# Nanobody variants against HrpD

The target is the type III secretion protein HrpD from Pseudomonas.

Target sequence: MALASPEQIDLAIALLDLTCHPNLDSPLCDEHRKWCERLAKALHPGALLQPDDDPLQLLRAWVEPAVWQRLRLRLAPHRVQAIERTYLSLDDAHGRLNTLWQAIVWRIAATHSELTHR

Starting nanobody, numbered sequentially along the chain: QVQLQESGGGLVQPGGSLRLSCAASGFPLSDYLVGWVRQAPGEGREWVSAILPMSDTTYYADSVKGRFTIARDNVKNTLYLLMDSLKSDDTAVYYCARSTSAFRMRVDSIDYWGQGTQVTVSS

The two are predicted to dock like this:
């Protein structure tokens, strides 16, 4: 998986969230915001994520369980508990979810942008 | 029990600097998306800067990037905003804020914020 660093994971989640809800105020740069708007028009992904849902639950649904077990070690316990309690059914949406994440991973790999330089 | 208290605002000339502080109690700053939101007179509230809990990555609004620096001291549980090269457009009340989520930077996702500290940039 191309999302190797915490920074890449945070960017991926921010891109997914804005793509699902493109009218949200976001500190992402204008190029990322415009990219998300274009992807939203192409894929119409809004039903995948309710406005108050944590988009990290969609990453959990997409990655292998072993990947999730490593990721959860970096997260606050209350966030992990909230995500792991959520029952997520994607029966008819697995193809759309995969397409969405592949586009996001491609975007991250194609740019040298990180959310911010440290 | 959750409390956020800002300090460090004031009157400053254009080109000047200020450091805002936010003392947090009742929760560890490192567990939440925290940051600074400002409201200029007659304007809506906007996120200025934030720190994400997982990566400690910092975000800045385009209007302040390169001029403002956010920092978090987890030992003192205190959030800072160092503001350099201040302009009259930076005049606003600045709020320390905690989001209900660890990832979303919407103003309507804020569950706790302080009373604010006034920053006035005047020539």
């Amino acid at each position: 998986m191309a999302l190797a660093s915490p920074e890449q994971i945070d960017l991926a989640i921010a891109l997914l969230d804005l793509t699902c809800h493109p009218n949200l105020d976001s500190p992402l740069c204008d190029e990322h915001r415009k990219w998300c708007e274009r992807l939203a028009k192409a894929l119409h992904p809004g039903a995948l994520l309710q406005p108050d849902d944590d988009p990290l639950q969609l990453l959990r649904a997409w990655v292998e369980p072993a990947v999730w077990q490593r990721l959860r070690l970096r997260l606050a316990p209350h966030r992990v508990q909230a995500i792991e309690r959520t029952y997520l059914s994607l029966d008819d949406a697995h193809g759309r979810l995969n397409t969405l994440w592949q586009a996001i991973v491609w975007r991250i790999a194609a740019t040298h942008s990180e959310l911010t330089h440290r | 029990q959750v409390q956020l208290q800002e300090s460090g605002g004031g009157l400053v000339q254009p080109g000047g600097s200020l450091r805002l502080s936010c003392a947090a109690s009742g929760f560890p700053l490192s567990d939440y998306l925290v940051g600074w939101v400002r409201q200029a007179p007659g304007e809506g509230r906007e996120w200025v800067s934030a720190i994400l809990p997982m990566s400690d990555t910092t975000y800045y609004a385009d209007s302040v990037k390169g001029r403002f620096t956010i920092a978090r001291d987890n030992v003192k549980n205190t959030l800072y905003l160092l503001m350099d090269s201040l302009k009259s457009d930076d005049t606003a009340v600045y709020y320390c804020a905690r989001s209900t989520s660890a990832f979303r930077m919407r103003v309507d996702s804020i569950d706790y914020w302080g009373q604010g500290t006034q920053v006035t940039v005047s020539s």

All structures and effects on binding described here are computational predictions, not measurements.

## The CDR2 and CDR3 contacts

Round 1 makes L52→F in CDR2 and F103→W in CDR3. This variant is predicted to bind far more tightly than its parent, the starting nanobody. Binder position 52 trades target D10 for P27 and L115, nonpolar partners that suit a phenyl ring. W103 keeps the old ring's contacts with target D17, D54 and P55 but not I13, and binder R104 loses a hydrogen bond to the backbone of target D53. The indole's broad face and NH may suit this acidic patch, though either mutation could supply the gain. Both carry forward.

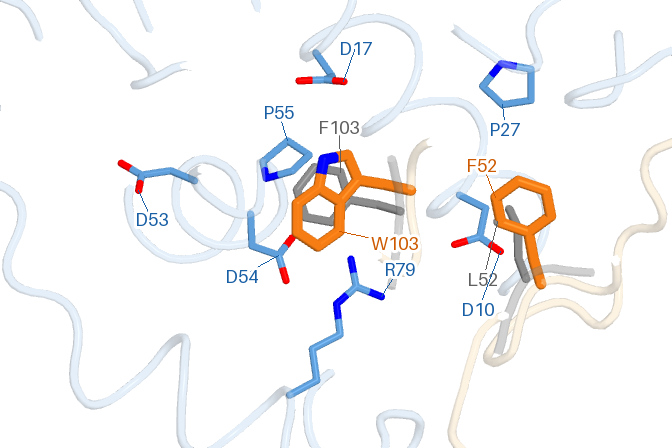
F103→W and L52→F near target D10, D17, P27, D54 and P55, with old side chains in gray, new ones in orange and target residues in blue. The close-ups each come from a single predicted structure, whose polar contacts are dashed; the text goes by what most predictions agree on, which may be fewer bonds.

If A102→S and M105→V are introduced in CDR3, as in round 2, the prediction is impaired binding. Serine rests against target R79 as alanine does, but valine seems too short to keep methionine's contact with target P27. Binder F52 also leaves that proline, and W103 leaves target D17. The parent stays.

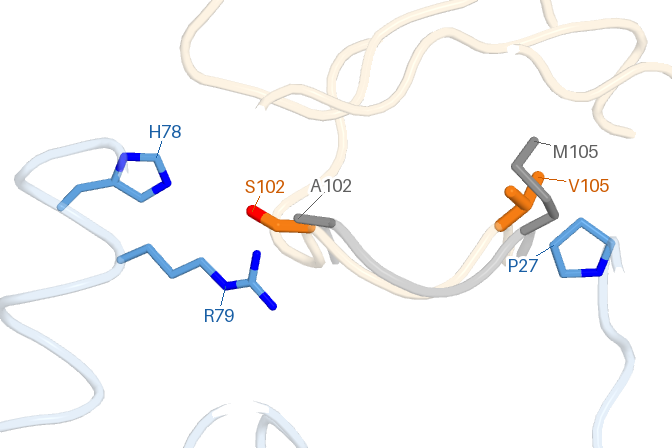
A102→S and M105→V with target P27, H78 and R79.

In round 3, pairing F52→L with W103→Y is expected to hinder binding severely. The parent's rings meet target P27 and L115 from position 52, and D17, D54 and P55 from position 103. The variant cannot be placed reliably on HrpD, so lost packing from the smaller side chains is only an inference. Neither mutation is kept.

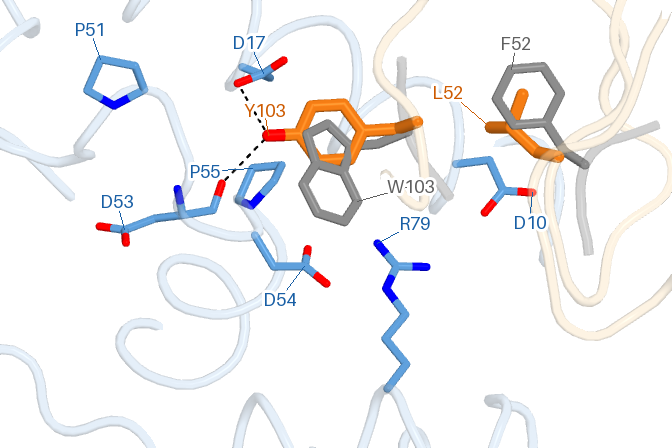
W103→Y and F52→L among target residues including D10, D17, D54 and P55.

With S55→G in CDR2 and I110→V in CDR3, the round 4 complex is predicted to form much less readily. Binder S55 sits against P6, E7 and D10 on a target helix, hydrogen bonding to D10 through both side chain and backbone. Glycine only grazes P6 and D10, and a new bond from binder T57 to D10 apparently fails to compensate. Position 110 has no lasting target contact in either form, though an indirect effect is possible. The parent is retained.

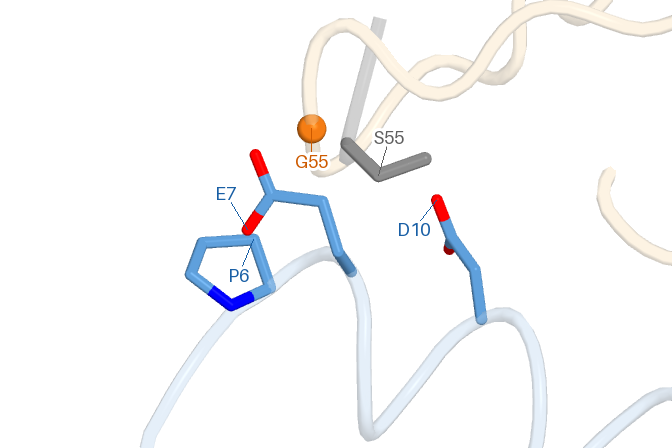
S55→G beside target P6, E7 and D10.

Round 5 combines F52→L and M54→S in CDR2, yielding a binder modelled to grip far less firmly than the parent. Binder M54 lies along target I9, D10, R74 and L75, a surface that a short, polar serine probably cannot cover, and the ring facing target P27 and L115 goes too. No dependable structure shows which change matters more, and both are dropped.

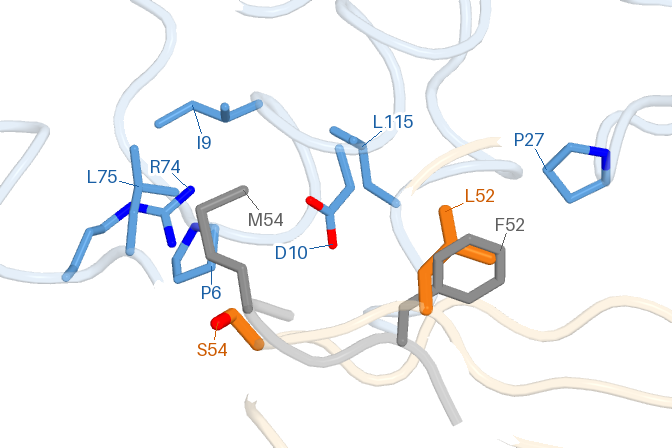
M54→S and F52→L with target I9, D10, P27, R74, L75 and L115.

In the round 6 variant, with T57→S in CDR2 and W103→Y, the computed hold on the target is much weaker. The parent's T57 touches target L115, and its W103 spans target D17, D54 and P55. The variant's placement is uncertain. Tyrosine at 103 is shared with round 3, which casts suspicion on it without isolating it. The parent stands.

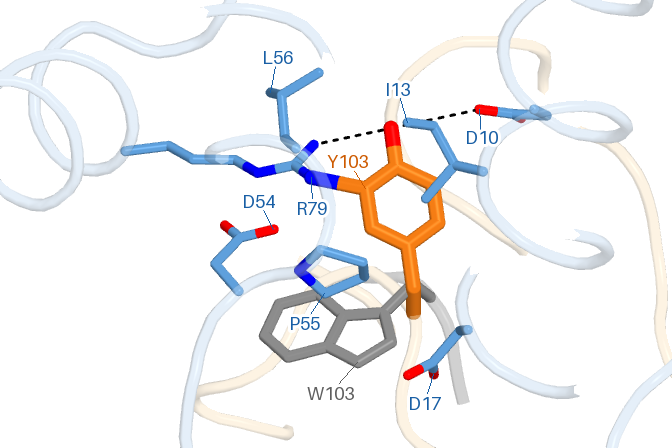
W103→Y with target I13, D17, D54, P55 and R79.

Round 7 introduces S55→E and W103→N, a variant predicted to bind far less tightly than the parent. Its contacts cannot be assigned, but glutamate would bring a negative charge toward target E7 and D10, where serine offers a hydrogen bond. Asparagine would also remove the aromatic face next to target P55. Both mutations are discarded.

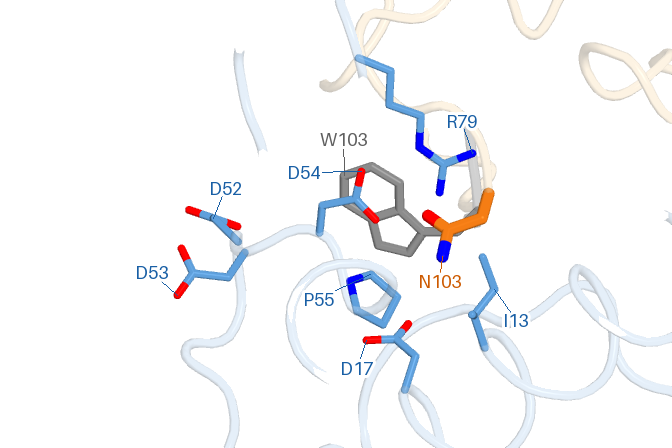
W103→N, overlaid on the parent's pose, near target D17, D53, D54 and P55.

## CDR1 and the polar contacts

If D31→M in CDR1 and R106→K in CDR3 are made, as in round 8, the predicted verdict is a large impairment. Methionine keeps aspartate's contact with target A76. Lysine loses the salt bridge from binder R106 to target D52, which pairs with binder R104 instead. Arginine's reach and forked head may matter beyond its charge, although a cost from M31 cannot be excluded. The parent is unchanged.

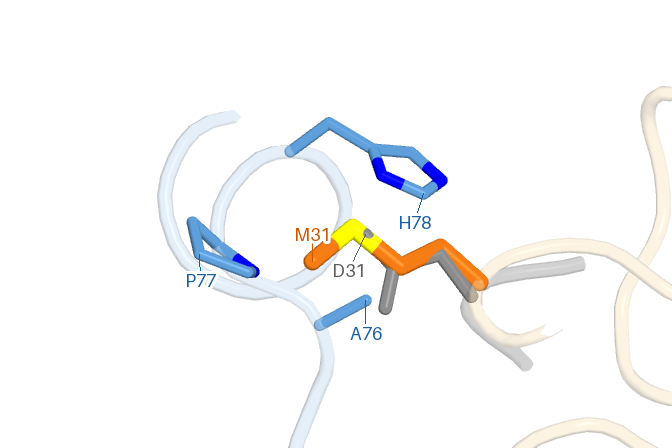
D31→M beside target A76, P77 and H78.

For this binder, the round 9 pair of S55→G and M105→V is predicted to hinder binding. Glycine keeps the backbone hydrogen bond to target D10 but loses serine's side-chain bond and packing, while binder T57 again bonds to D10. Valine again loses target P27. The surviving backbone bond may explain why the penalty is smaller than in round 4, but the accompanying mutations also differ. Neither mutation carries forward.

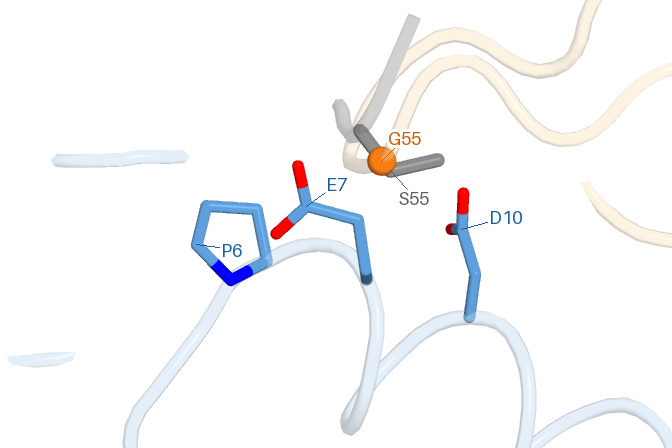
S55→G with target P6, E7 and D10.

## Around target P55, P27 and D17

Upon A102→S and W103→S in round 10, the complex is expected to form far less readily. In the parent, these CDR3 neighbours cover target R79 and the patch of D17, D54 and P55. The variant has no trustworthy binding geometry. Since S102 still meets target R79 in round 2, removing the indole is the likelier cause. The parent remains.

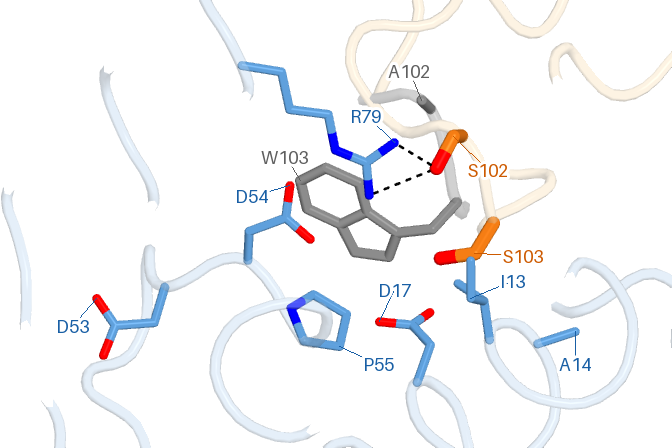
W103→S and A102→S with target D17, D54, P55 and R79.

Round 11 applies T57→S and M105→I, yielding a binder computed to grip more firmly than the parent. Position 57 gives up target L115 and only brushes target E7, while isoleucine keeps the contact with target P27. Isoleucine is less flexible than methionine and longer than valine, which may suit the proline, but the contacts do not clearly explain the gain. This variant becomes the parent.

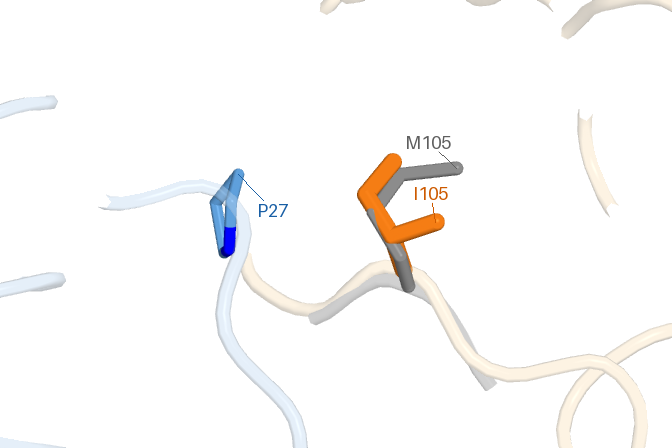
M105→I next to target P27.

In the round 12 variant, with Y59→R in CDR2 and R104→L in CDR3, the predicted hold is far weaker. The parent's Y59 lies against target P27, a common pairing of aromatic ring and proline. Its R104 forms a salt bridge with target D17, touches L24 and donates a hydrogen bond to the P51 backbone. Leucine can supply neither polar interaction, which may account for the drop, though the variant's own contacts are unresolved. The pair is set aside.

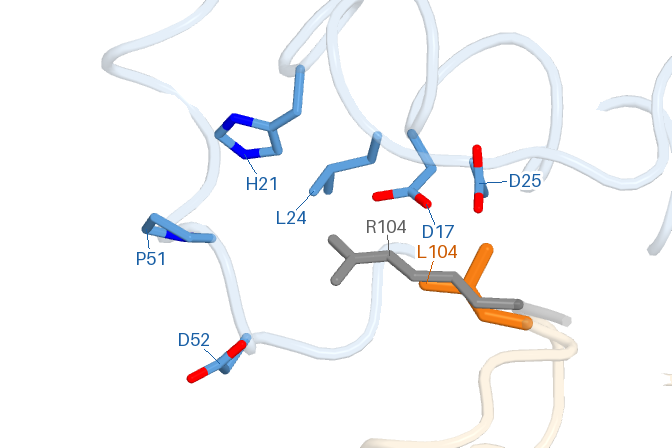
R104→L, overlaid on the parent's pose, with target D17, L24, P51 and D52.

Round 13 makes W103→K and I105→M, and the variant is modelled to bind much less tightly than the parent. Binder W103 now meets target D17, D53, D54 and P55, and I105 meets target P27. No reliable complex emerges for the variant. Methionine at 105 is tolerated in earlier parents, so lysine is the stronger suspect: even among aspartates, a positive charge seems a poor substitute for a broad ring. The parent is kept.

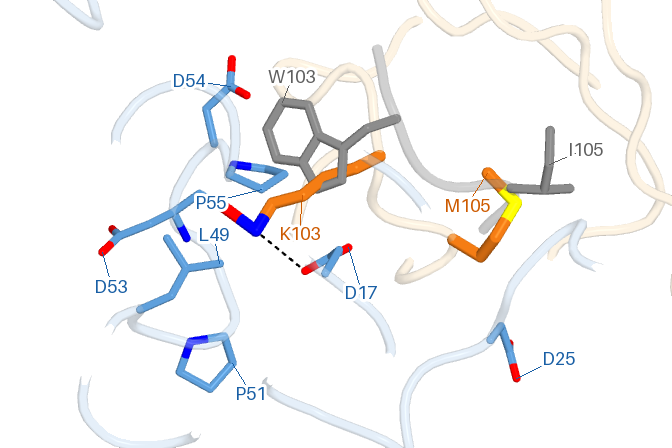
W103→K and I105→M with target D17, D25, D53, D54 and P55.

## The CDR2 face and its neighbours

If M54→K and W103→Y are introduced, as in round 14, a large impairment in binding is predicted. Lysine would put a charge where the parent's methionine meets the hydrophobic target residues I9 and L75, and tyrosine again shrinks the ring beside target P55. Either could be responsible, as the variant's position on HrpD is too uncertain to interpret. Neither is adopted.

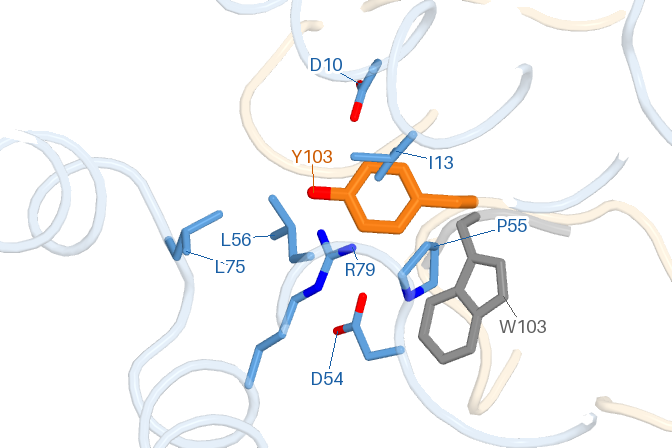
W103→Y, superimposed on the parent's pose, near target I13, D54, P55 and L75.

In round 15, combining F52→L and S57→T is predicted to help binding. Position 52 leaves target P27 for a glancing contact with target D10, and threonine skims target E7 as serine does. Binder I105 also draws back to the edge of P27. These thinner contacts do not explain the gain, but the result suggests that the drops in rounds 3 and 5 owe more to W103→Y and M54→S than to leucine, albeit in a different parent. Both mutations carry forward, restoring the starting residues.

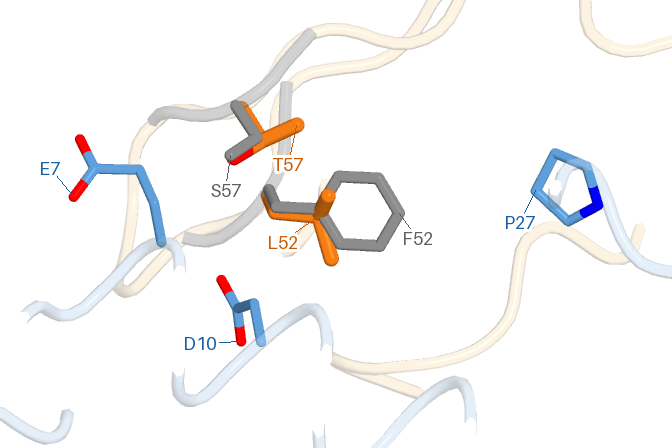
F52→L and S57→T with target E7, D10 and P27.

With Y32→N in CDR1 and I105→V in CDR3, the round 16 complex is computed to form much less readily. The parent's Y32 rests against target H78, and its I105 lightly touches target P27. Asparagine removes a ring-to-ring contact and valine shortens an already marginal one. Both are plausible costs, but there is no dependable structure to check them against. The parent stays.

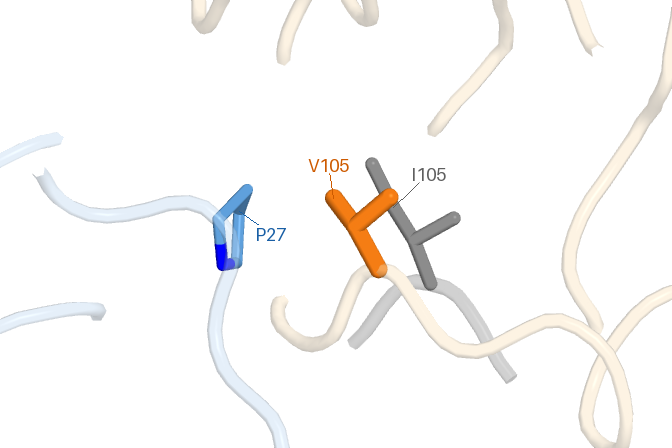
I105→V beside target P27.

## The whole interface

The best design is the round 15 variant, which has a confidently modelled interface and is predicted to bind far better than the start. It differs from the start only by F103→W and M105→I, neither of which is tested alone.

Final sequence: QVQLQESGGGLVQPGGSLRLSCAASGFPLSDYLVGWVRQAPGEGREWVSAILPMSDTTYYADSVKGRFTIARDNVKNTLYLLMDSLKSDDTAVYYCARSTSAWRIRVDSIDYWGQGTQVTVSS

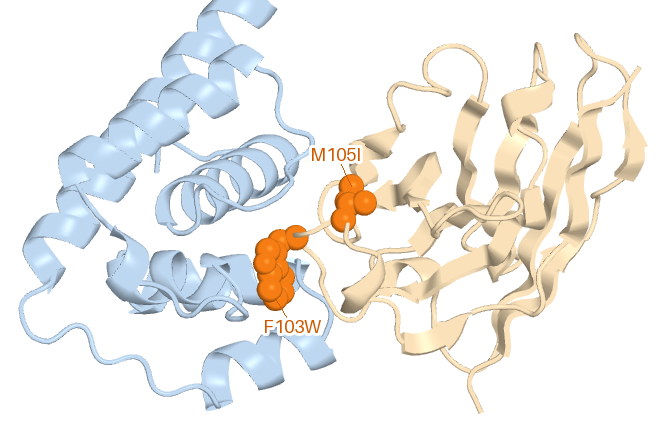
The final complex, with HrpD in pale blue, the nanobody in pale orange and the side chains from F103→W and M105→I as orange spheres.

The predictions favor a CDR3 that brings both a broad aromatic ring and an arginine to the acidic surface of HrpD. Binder W103 lies against target D53, D54 and P55, while binder R104 forms salt bridges with target D17 and D52 and a hydrogen bond to the P51 backbone. In CDR2, they favor a hydrophobic M54 against target I9 and L75, and a small hydrogen-bonding S55 at target D10. Binder Y32 on target H78, A102 on target R79, and Y59 and I105 by target P27 complete the preferred set. Binder positions 52 and 57 appear to tolerate conservative changes.

Because mutations come in pairs, the cautions are inferences. The predictions disfavor tyrosine, asparagine, serine or lysine at binder position 103, a polar or charged residue at 54, glycine or glutamate at 55, and valine at 105. They also argue against giving up the binder's tyrosines at 32 and 59 or its arginines at 104 and 106.